# Designing a minibinder for Pseudomonas immunity protein 50

The target is immunity protein 50 of a polymorphic toxin system from Pseudomonas.

Target sequence: MKHWNDLDGTIFFNKLFKQPVEIGKAYIHSLRIENDNNDLGIGFDIPEFPECLPEKWKDKGYNACRIGLTCSEISDLKIINLPIREVFLITIKQENEYFFLAAKSKNASIEFKTRWLSLSGPSVYMNCPGPEDYDWSDEI

Starting binder: SKLEKAAEKFKELLRKIKEAKSPNENKEIKEALEEFEKEVGGVDIKDPGLKEFVKEIIEEGKKLLKKYPNVSALIKELINFGNNMLEFIP

Predicted complex (target, then binder):
């Protein structure tokens, strides 16, 4: 899959951007595993910011955009390290009825297979970066 | 109206969630959720009943989440959709 827009759950996402937004670098701020339900949630910030803001978001000083993935019927979950404050390169491949997600950084990786995959969010907020904030230019 | 059609789709979605017994039924629920989301997305954001309907979606979703953990991911998607719709309504 090439764009976030290609996923299910993108009705709002599609209204916010003038052009399709490529899947690529993301800062992962949350990972939630609900193993009894075979569910997984990933939350991340993307480097893009919405161009077509709803009225409620205008003139608020917002500068950061969050999205997430809601995954059901997951398998083959592998997590290597879970470092704080790292940018990951995200890839999503669809093969038959399944999706294969890989998130890789300098020091960590998250990989899994999921049958159901949908985009959650988007939301916007004011990110007040400190000296340890995101480095979108990092080589991965 | 488009709002009334969306309300009918919501009732159908709720019924499917409450009757789900197997993983195969999650596909039907996912499809019903997608159809519902498209129907609500087509409602004029200035429709005077939309805001209250979206609040109902969120409230019902929260109740369902407590009662039907077997489809929690799909219910969370429903709640997220409702919260996003609320951001677009004036």
């Amino acid at each position: 899959m090439k764009h976030w827009n290609d996923l299910d759950g993108t009705i709002f996402f599609n209204k916010l951007f003038k052009q399709p937004v490529e899947i690529g670098k993301a800062y992962i701020h949350s990972l939630r595993i609900e193993n009894d339900n075979n569910d997984l949630g990933i939350g991340f910030d993307i480097p893009e910011f919405p161009e077509c803001l709803p009225e409620k978001w205008k003139d608020k000083g917002y500068n950061a955009c969050r999205i997430g993935l809601t995954c059901s019927e997951i398998s083959d979950l592998k997590i290597i390290n879970l470092p704080i404050r790292e940018v990951f390169l995200i890839t999503i491949k669809q093969e038959n009825e399944y999706f294969f997600l890989a998130a890789k950084s300098k020091n960590a990786s998250i990989e899994f297979k999921t049958r159901w995959l949908s985009l959650s969010g988007p939301s916007v907020y004011m990110n007040c970066p400190g000296p340890e904030d995101y480095d979108w230019s990092d080589e991965i | 109206s488009k709002l009334e059609k969306a309300a009918e789709k919501f009732k159908e979605l709720l019924r499917k969630i409450k009757e789900a017994k197997s993983p195969n039924e999650n596909k039907e629920i996912k499809e019903a959720l997608e159809e519902f989301e498209k129907e609500v997305g087509g409602v004029d954001i200035k429709d005077p009943g939309l805001k209250e309907f979206v609040k109902e979606i969120i409230e019902e979703g929260k109740k369902l989440l407590k009662k039907y953990p077997n489809v929690s991911a799909l219910i969370k998607e429903l709640i997220n959709f409702g919260n996003n719709m609320l951001e677009f309504i004036p």

All structures and binding effects here are computer predictions, not measurements.

## Step 1: E39A

Binder E39, in helix 2, has no lasting contact with the target. Does trimming it to alanine matter?

The mutation is predicted to be neutral. Alanine makes no steady contact either, so the position probably lies outside the interface. The starting design remains the baseline.

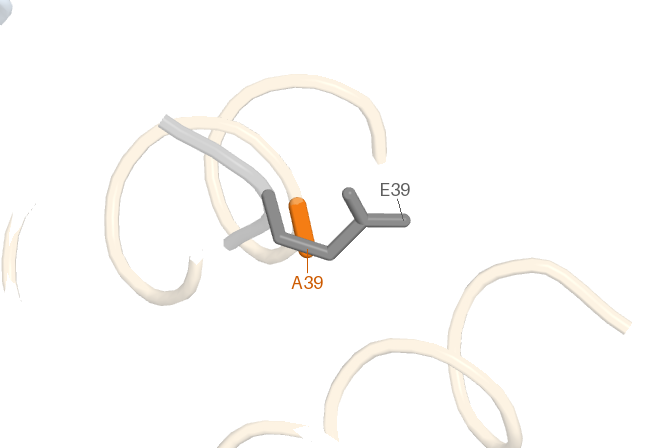
E39A, with no target residue near enough to draw; close-ups show old side chains in gray, new ones in orange and target residues in blue. Dashes in these pictures mark polar contacts in a single prediction; the discussion ignores those that don't recur across predictions.

## Step 2: K76R + L86A

In binder helix 4, K76 forms a salt bridge with target E34, and the backbone of L86 hydrogen-bonds to target K56. How does K76R + L86A fare?

Computed binding holds steady, and the baseline stays. Arginine keeps the bridge and rests against target R32, where like charges may offset the added contact. Alanine preserves the backbone bond.

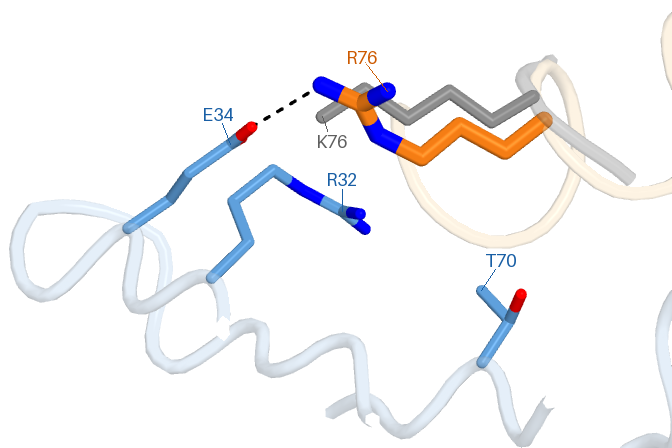
K76R with target R32, E34 and T70.

## Step 3: P69K + L86Y

Binder P69, in a loop, grazes target N37, while L86 bonds to target K56 through its backbone. What comes of a lysine and a large aromatic ring here?

The pair is predicted to be deleterious and is dropped. The model cannot place the binder reliably, so contacts offer no explanation.

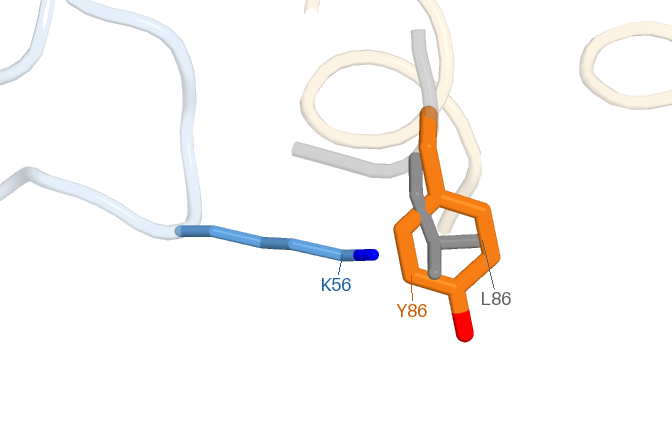
L86Y with target K56.

## Step 4: P69K + N84Q

P69K now accompanies a mutation in helix 4, where binder N84 touches target F12 and G121 and hydrogen-bonds to the G121 backbone. Does a longer amide help?

By the model, the design is about as likely to bind, and the baseline stands. K69 still only brushes N37, while Q84 shifts its hydrogen bond to the backbone of target P122. Tolerance of P69K here casts suspicion on L86Y in step 3, without proving it responsible.

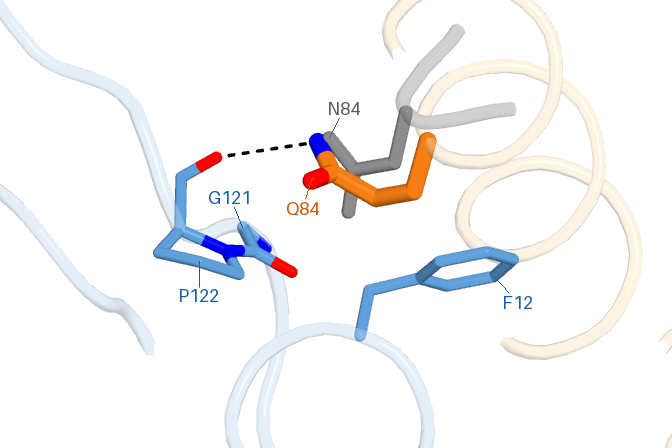
N84Q with target F12, G121 and P122.

## Step 5: K38E + G41S

In binder helix 2, K38 skims target I11 and G41 skims target K15. What happens with a reversed charge and a small hydroxyl side chain?

Computed binding goes up, and this design becomes the baseline. Both new residues only brush I11, and binder N84 loses some contact with target G121, so the interface does little to explain the gain. Serine may steady the helix better than flexible glycine, but neither mutation is tested alone.

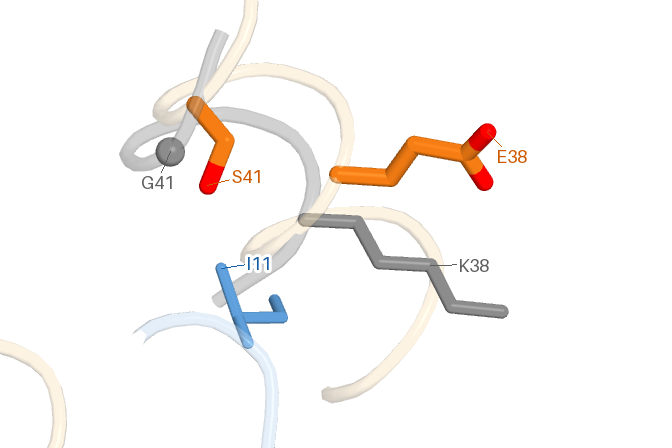
K38E + G41S with target I11.

## Step 6: F88M

Binder F88, at the end of helix 4, lies against target F12, K15 and P54. Can methionine do the ring's job?

F88M is predicted to stabilize the complex and joins the baseline. Methionine keeps F12 and P54 but lets go of K15. A flexible nonpolar chain may fit this hydrophobic patch more comfortably than a rigid ring.

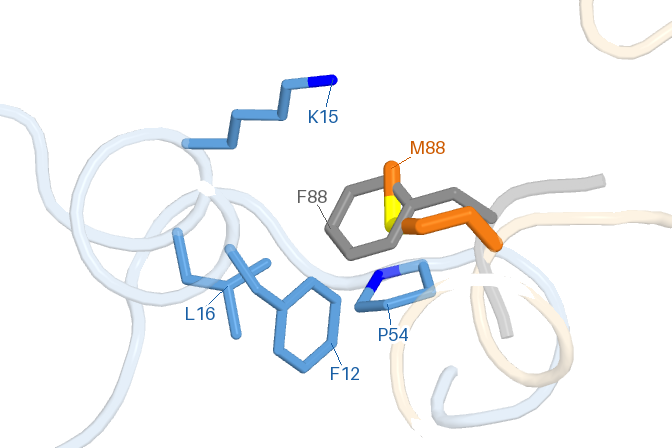
F88M with target F12, K15, L16 and P54.

## Step 7: K76L + F81Q

Binder K76 pairs with target E34 and touches T70; F81, also in helix 4, has no steady target contact in this baseline. What if the charged residue turns nonpolar and the aromatic one polar?

The design is far less likely to bind, by the model, and is discarded. Leucine loses the salt bridge and only grazes target R32 and T70, while glutamine hydrogen-bonds to the backbone of target G9. That bond may be poor compensation for losing both charge and ring.

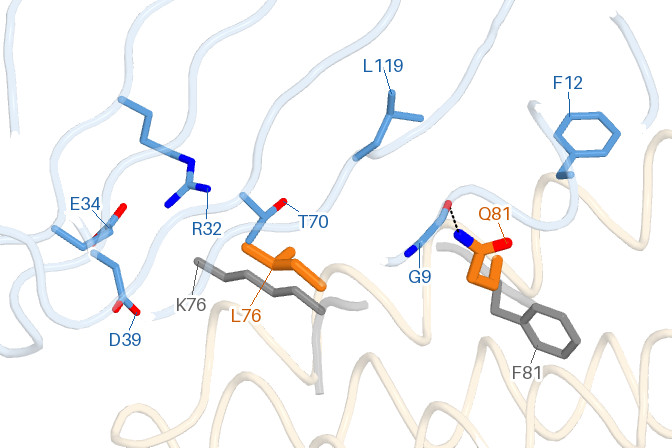
K76L + F81Q with target residues including G9, F12, R32, E34 and T70.

## Step 8: E87N

Binder E87, in helix 4, leans on target W57 and hydrogen-bonds to it. Will a shorter, uncharged side chain serve?

Computed binding goes down, so E87 stays. Asparagine still touches W57 but loses the hydrogen bond, the likely cost in this pose.

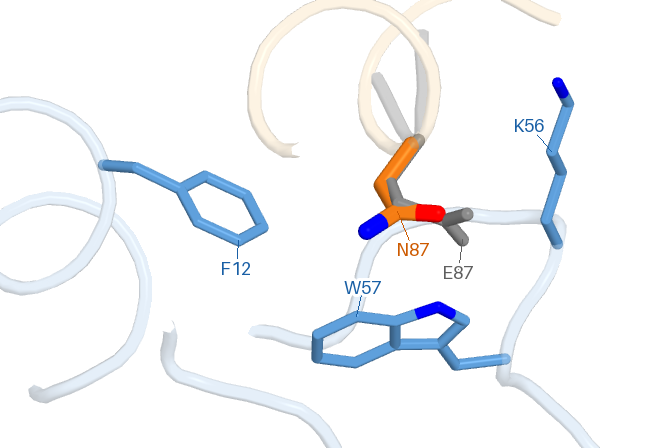
E87N with target F12, K56 and W57.

## Step 9: N26Y + N84T

Binder N26, in helix 2, touches target W116. Binder N84 meets target F12 and bonds to the G121 backbone. How do tyrosine and threonine compare with these asparagines?

The pair is predicted to be strongly beneficial and forms the new baseline. Y26 offers W116 an aromatic partner, while T84 keeps the backbone bond and fits against both F12 and G121. Either could contribute.

The whole pose also shifts. Binder S41 reaches target F12, binder A73 reaches W116, and binder E77 approaches the like charge of target D8. Binder S72 loses its hydrogen bond to target D39, and K76 trades target E34 for D39. Some of the gain may come from this repositioning.

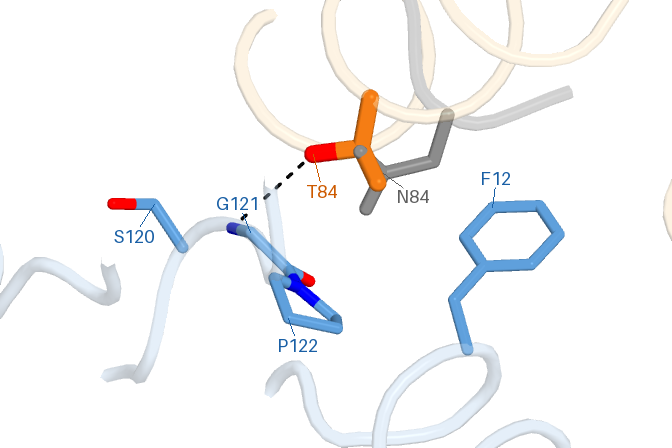
N84T with target F12, S120, G121 and P122.

## Step 10: K76L + F81Q

Binder K76 now bridges to target D39 and touches T70, and F81 rests on target F12. How does K76L + F81Q behave in this pose?

It is predicted to destabilize the complex, though less severely than before, and is not kept. Leucine retains T70 but forfeits the bridge. Glutamine touches F12 and bonds to the G9 backbone, and binder S41 gains a backbone bond to target K15. These additions apparently fall short of replacing the lysine and ring together.

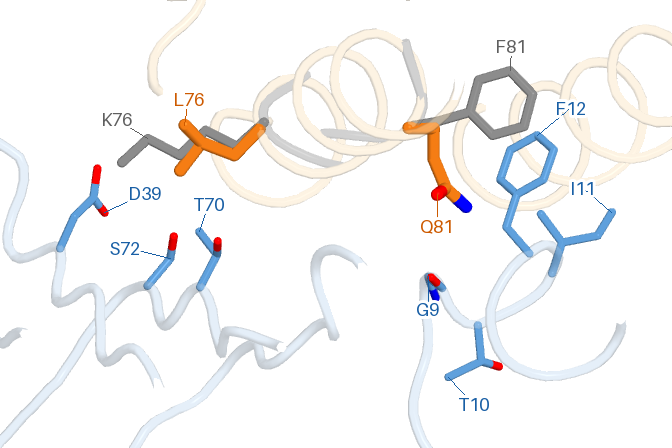
K76L + F81Q with target residues including G9, F12, D39 and T70.

## Step 11: E87N

Binder E87 now hydrogen-bonds to target K56 and W57 through its backbone. What does asparagine do in this setting?

The predicted effect is neutral, leaving the baseline unchanged. N87 makes the same bonds. Unlike in step 8, the contacts run through the main chain, which probably makes the side chain replaceable.

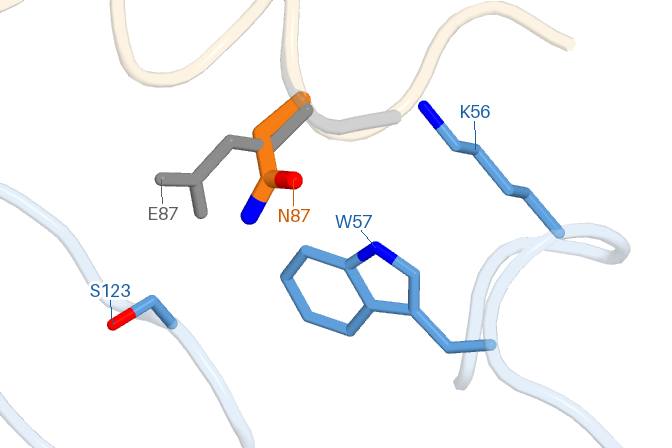
E87N with target K56, W57 and S123.

## Step 12: F81Q + G82M

Binder F81 contacts target F12, while neighboring G82 has no steady partner on the target. What follows from F81Q + G82M, with K76 in place?

Computed binding is essentially unchanged, and the baseline holds. Q81 touches F12 and bonds to the backbone of target G9, M82 finds no lasting contact, and binder E77 meets target D8. Glutamine seems an adequate substitute in this combination.

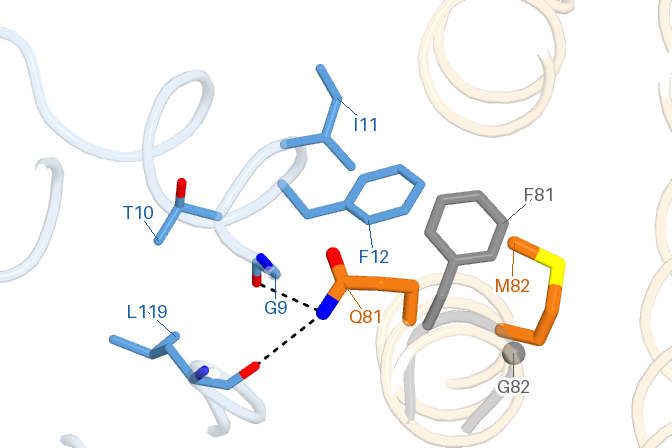
F81Q + G82M with target G9, T10, I11, F12 and L119.

## Step 13: G42E + F81Q

Binder G42, in helix 2, makes no steady target contact. What if it becomes glutamate as F81, beside target F12, becomes glutamine?

This pair is predicted to be neutral and is not adopted. E42 gains no stable partner, while binder S41 reaches target K15 and E77 reaches D8. Q81 touches G9 and F12 without the hydrogen bond, suggesting that this bond matters little.

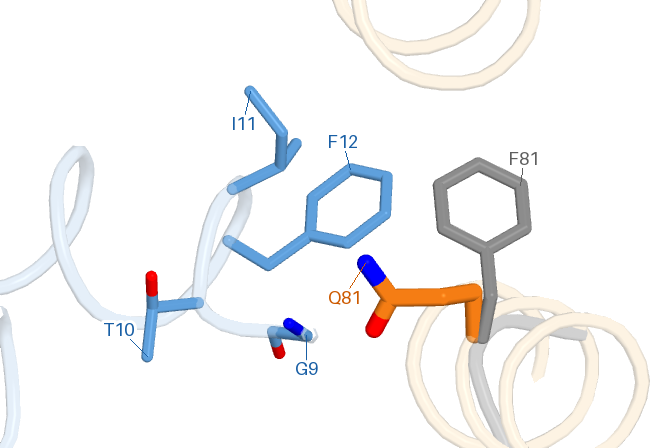
F81Q with target G9, T10, I11 and F12.

## Step 14: N80T + T84L

In helix 4, binder N80 hydrogen-bonds to target T70 and touches S120. T84 contacts target F12 and bonds to the G121 backbone. Can threonine and leucine take over?

Computed binding falls sharply, and the pair is rejected. Both hydrogen bonds vanish: T80 merely skims S120 and G121, and L84 keeps only nonpolar contact. Binder K76 also loses its bridge, and S41 and A73 lose their contacts, although binder K27 and K30 reach target W116. This stretch of the target probably needs well-placed polar partners, but the two mutations' effects cannot be separated.

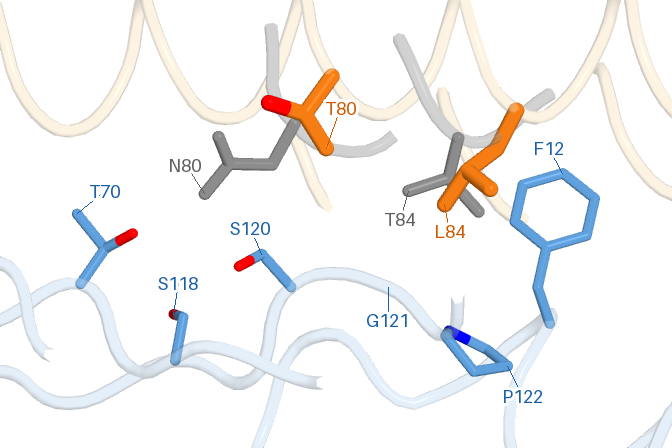
N80T + T84L with target residues including F12, T70, S120 and G121.

## Step 15: M85L + E87N

Binder M85, in helix 4, sits against target F12, and the E87 backbone bonds to target K56 and W57. Does M85L + E87N change anything?

By the model, binding is about equally likely, so the baseline remains. Leucine covers F12 and the backbone bonds persist, though binder S41 slips off F12. Either nonpolar side chain appears to suit position 85.

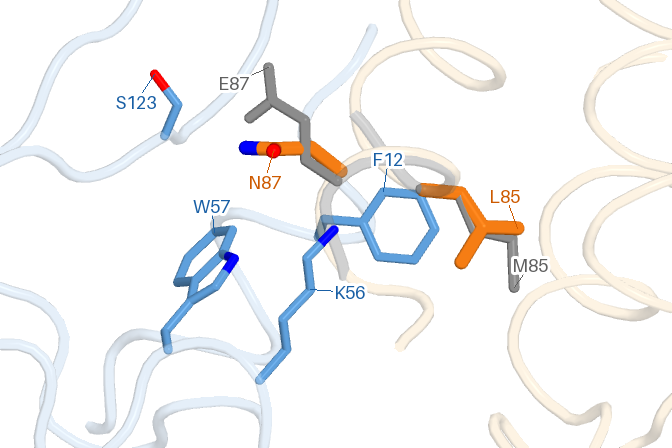
M85L + E87N with target F12, K56, W57 and S123.

## Step 16: K76L + E87N

Binder K76 contacts target D39 and T70, and E87 holds target K56 and W57 through its backbone. What is the effect of K76L + E87N, with F81 present?

It is predicted to be neutral, and the baseline is retained. Leucine keeps T70 and asparagine keeps the backbone bonds. The salt bridge thus looks dispensable here, hinting that the loss in step 10 comes from changing K76 and F81 together.

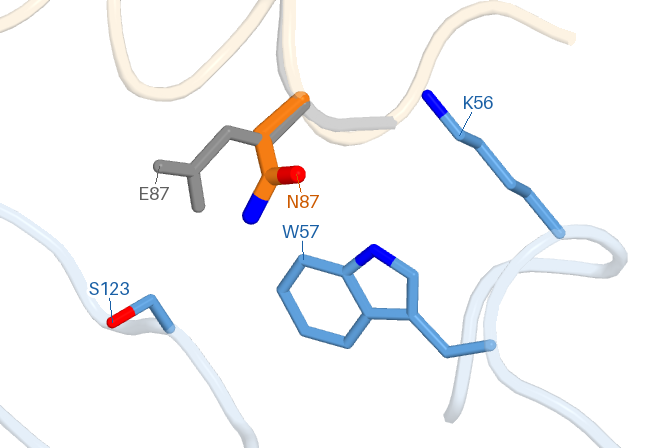
E87N with target K56, W57 and S123.

## The best design and what the target wants

The best design comes from step 9 and carries N26Y + K38E + G41S + N84T + F88M. By the model, it is far more likely to bind than the start, and its interface is confidently predicted.

Final binder: SKLEKAAEKFKELLRKIKEAKSPNEYKEIKEALEEFEEEVSGVDIKDPGLKEFVKEIIEEGKKLLKKYPNVSALIKELINFGNTMLEMIP

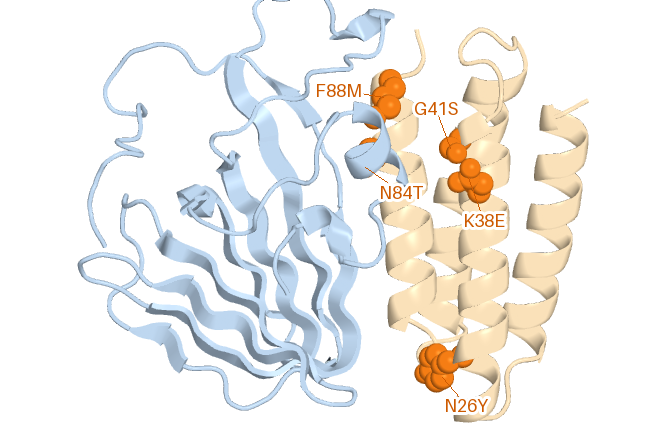
The final complex, with the target pale blue, the binder pale orange and side chains that differ from the start as orange spheres.

The predictions favor an interface carried mainly by binder helix 4. Around target F12, they favor methionine over phenylalanine at binder position 88, where it also reaches target L16, P54 and W57. Methionine or leucine suits position 85, and phenylalanine suits 81, with glutamine tolerated in some combinations.

Near target T70 and G121, they favor hydrogen-bonding side chains: asparagine at binder 80 and threonine at 84, the latter arriving together with Y26 against target W116. Binder E38 and S41, also a joint gain, lie by target I11 and F12. In the final pose, binder positions 87 and 89 hold target K56 through backbone bonds, and the side chain at 87 can be glutamate or asparagine.

The predictions argue against removing the hydrogen bonds at binder 80 and 84 together, combining K76L with F81Q, or combining P69K with L86Y. They also favor checking contacts afresh whenever the pose shifts, since a mutation that is costly in one pose can be neutral in another.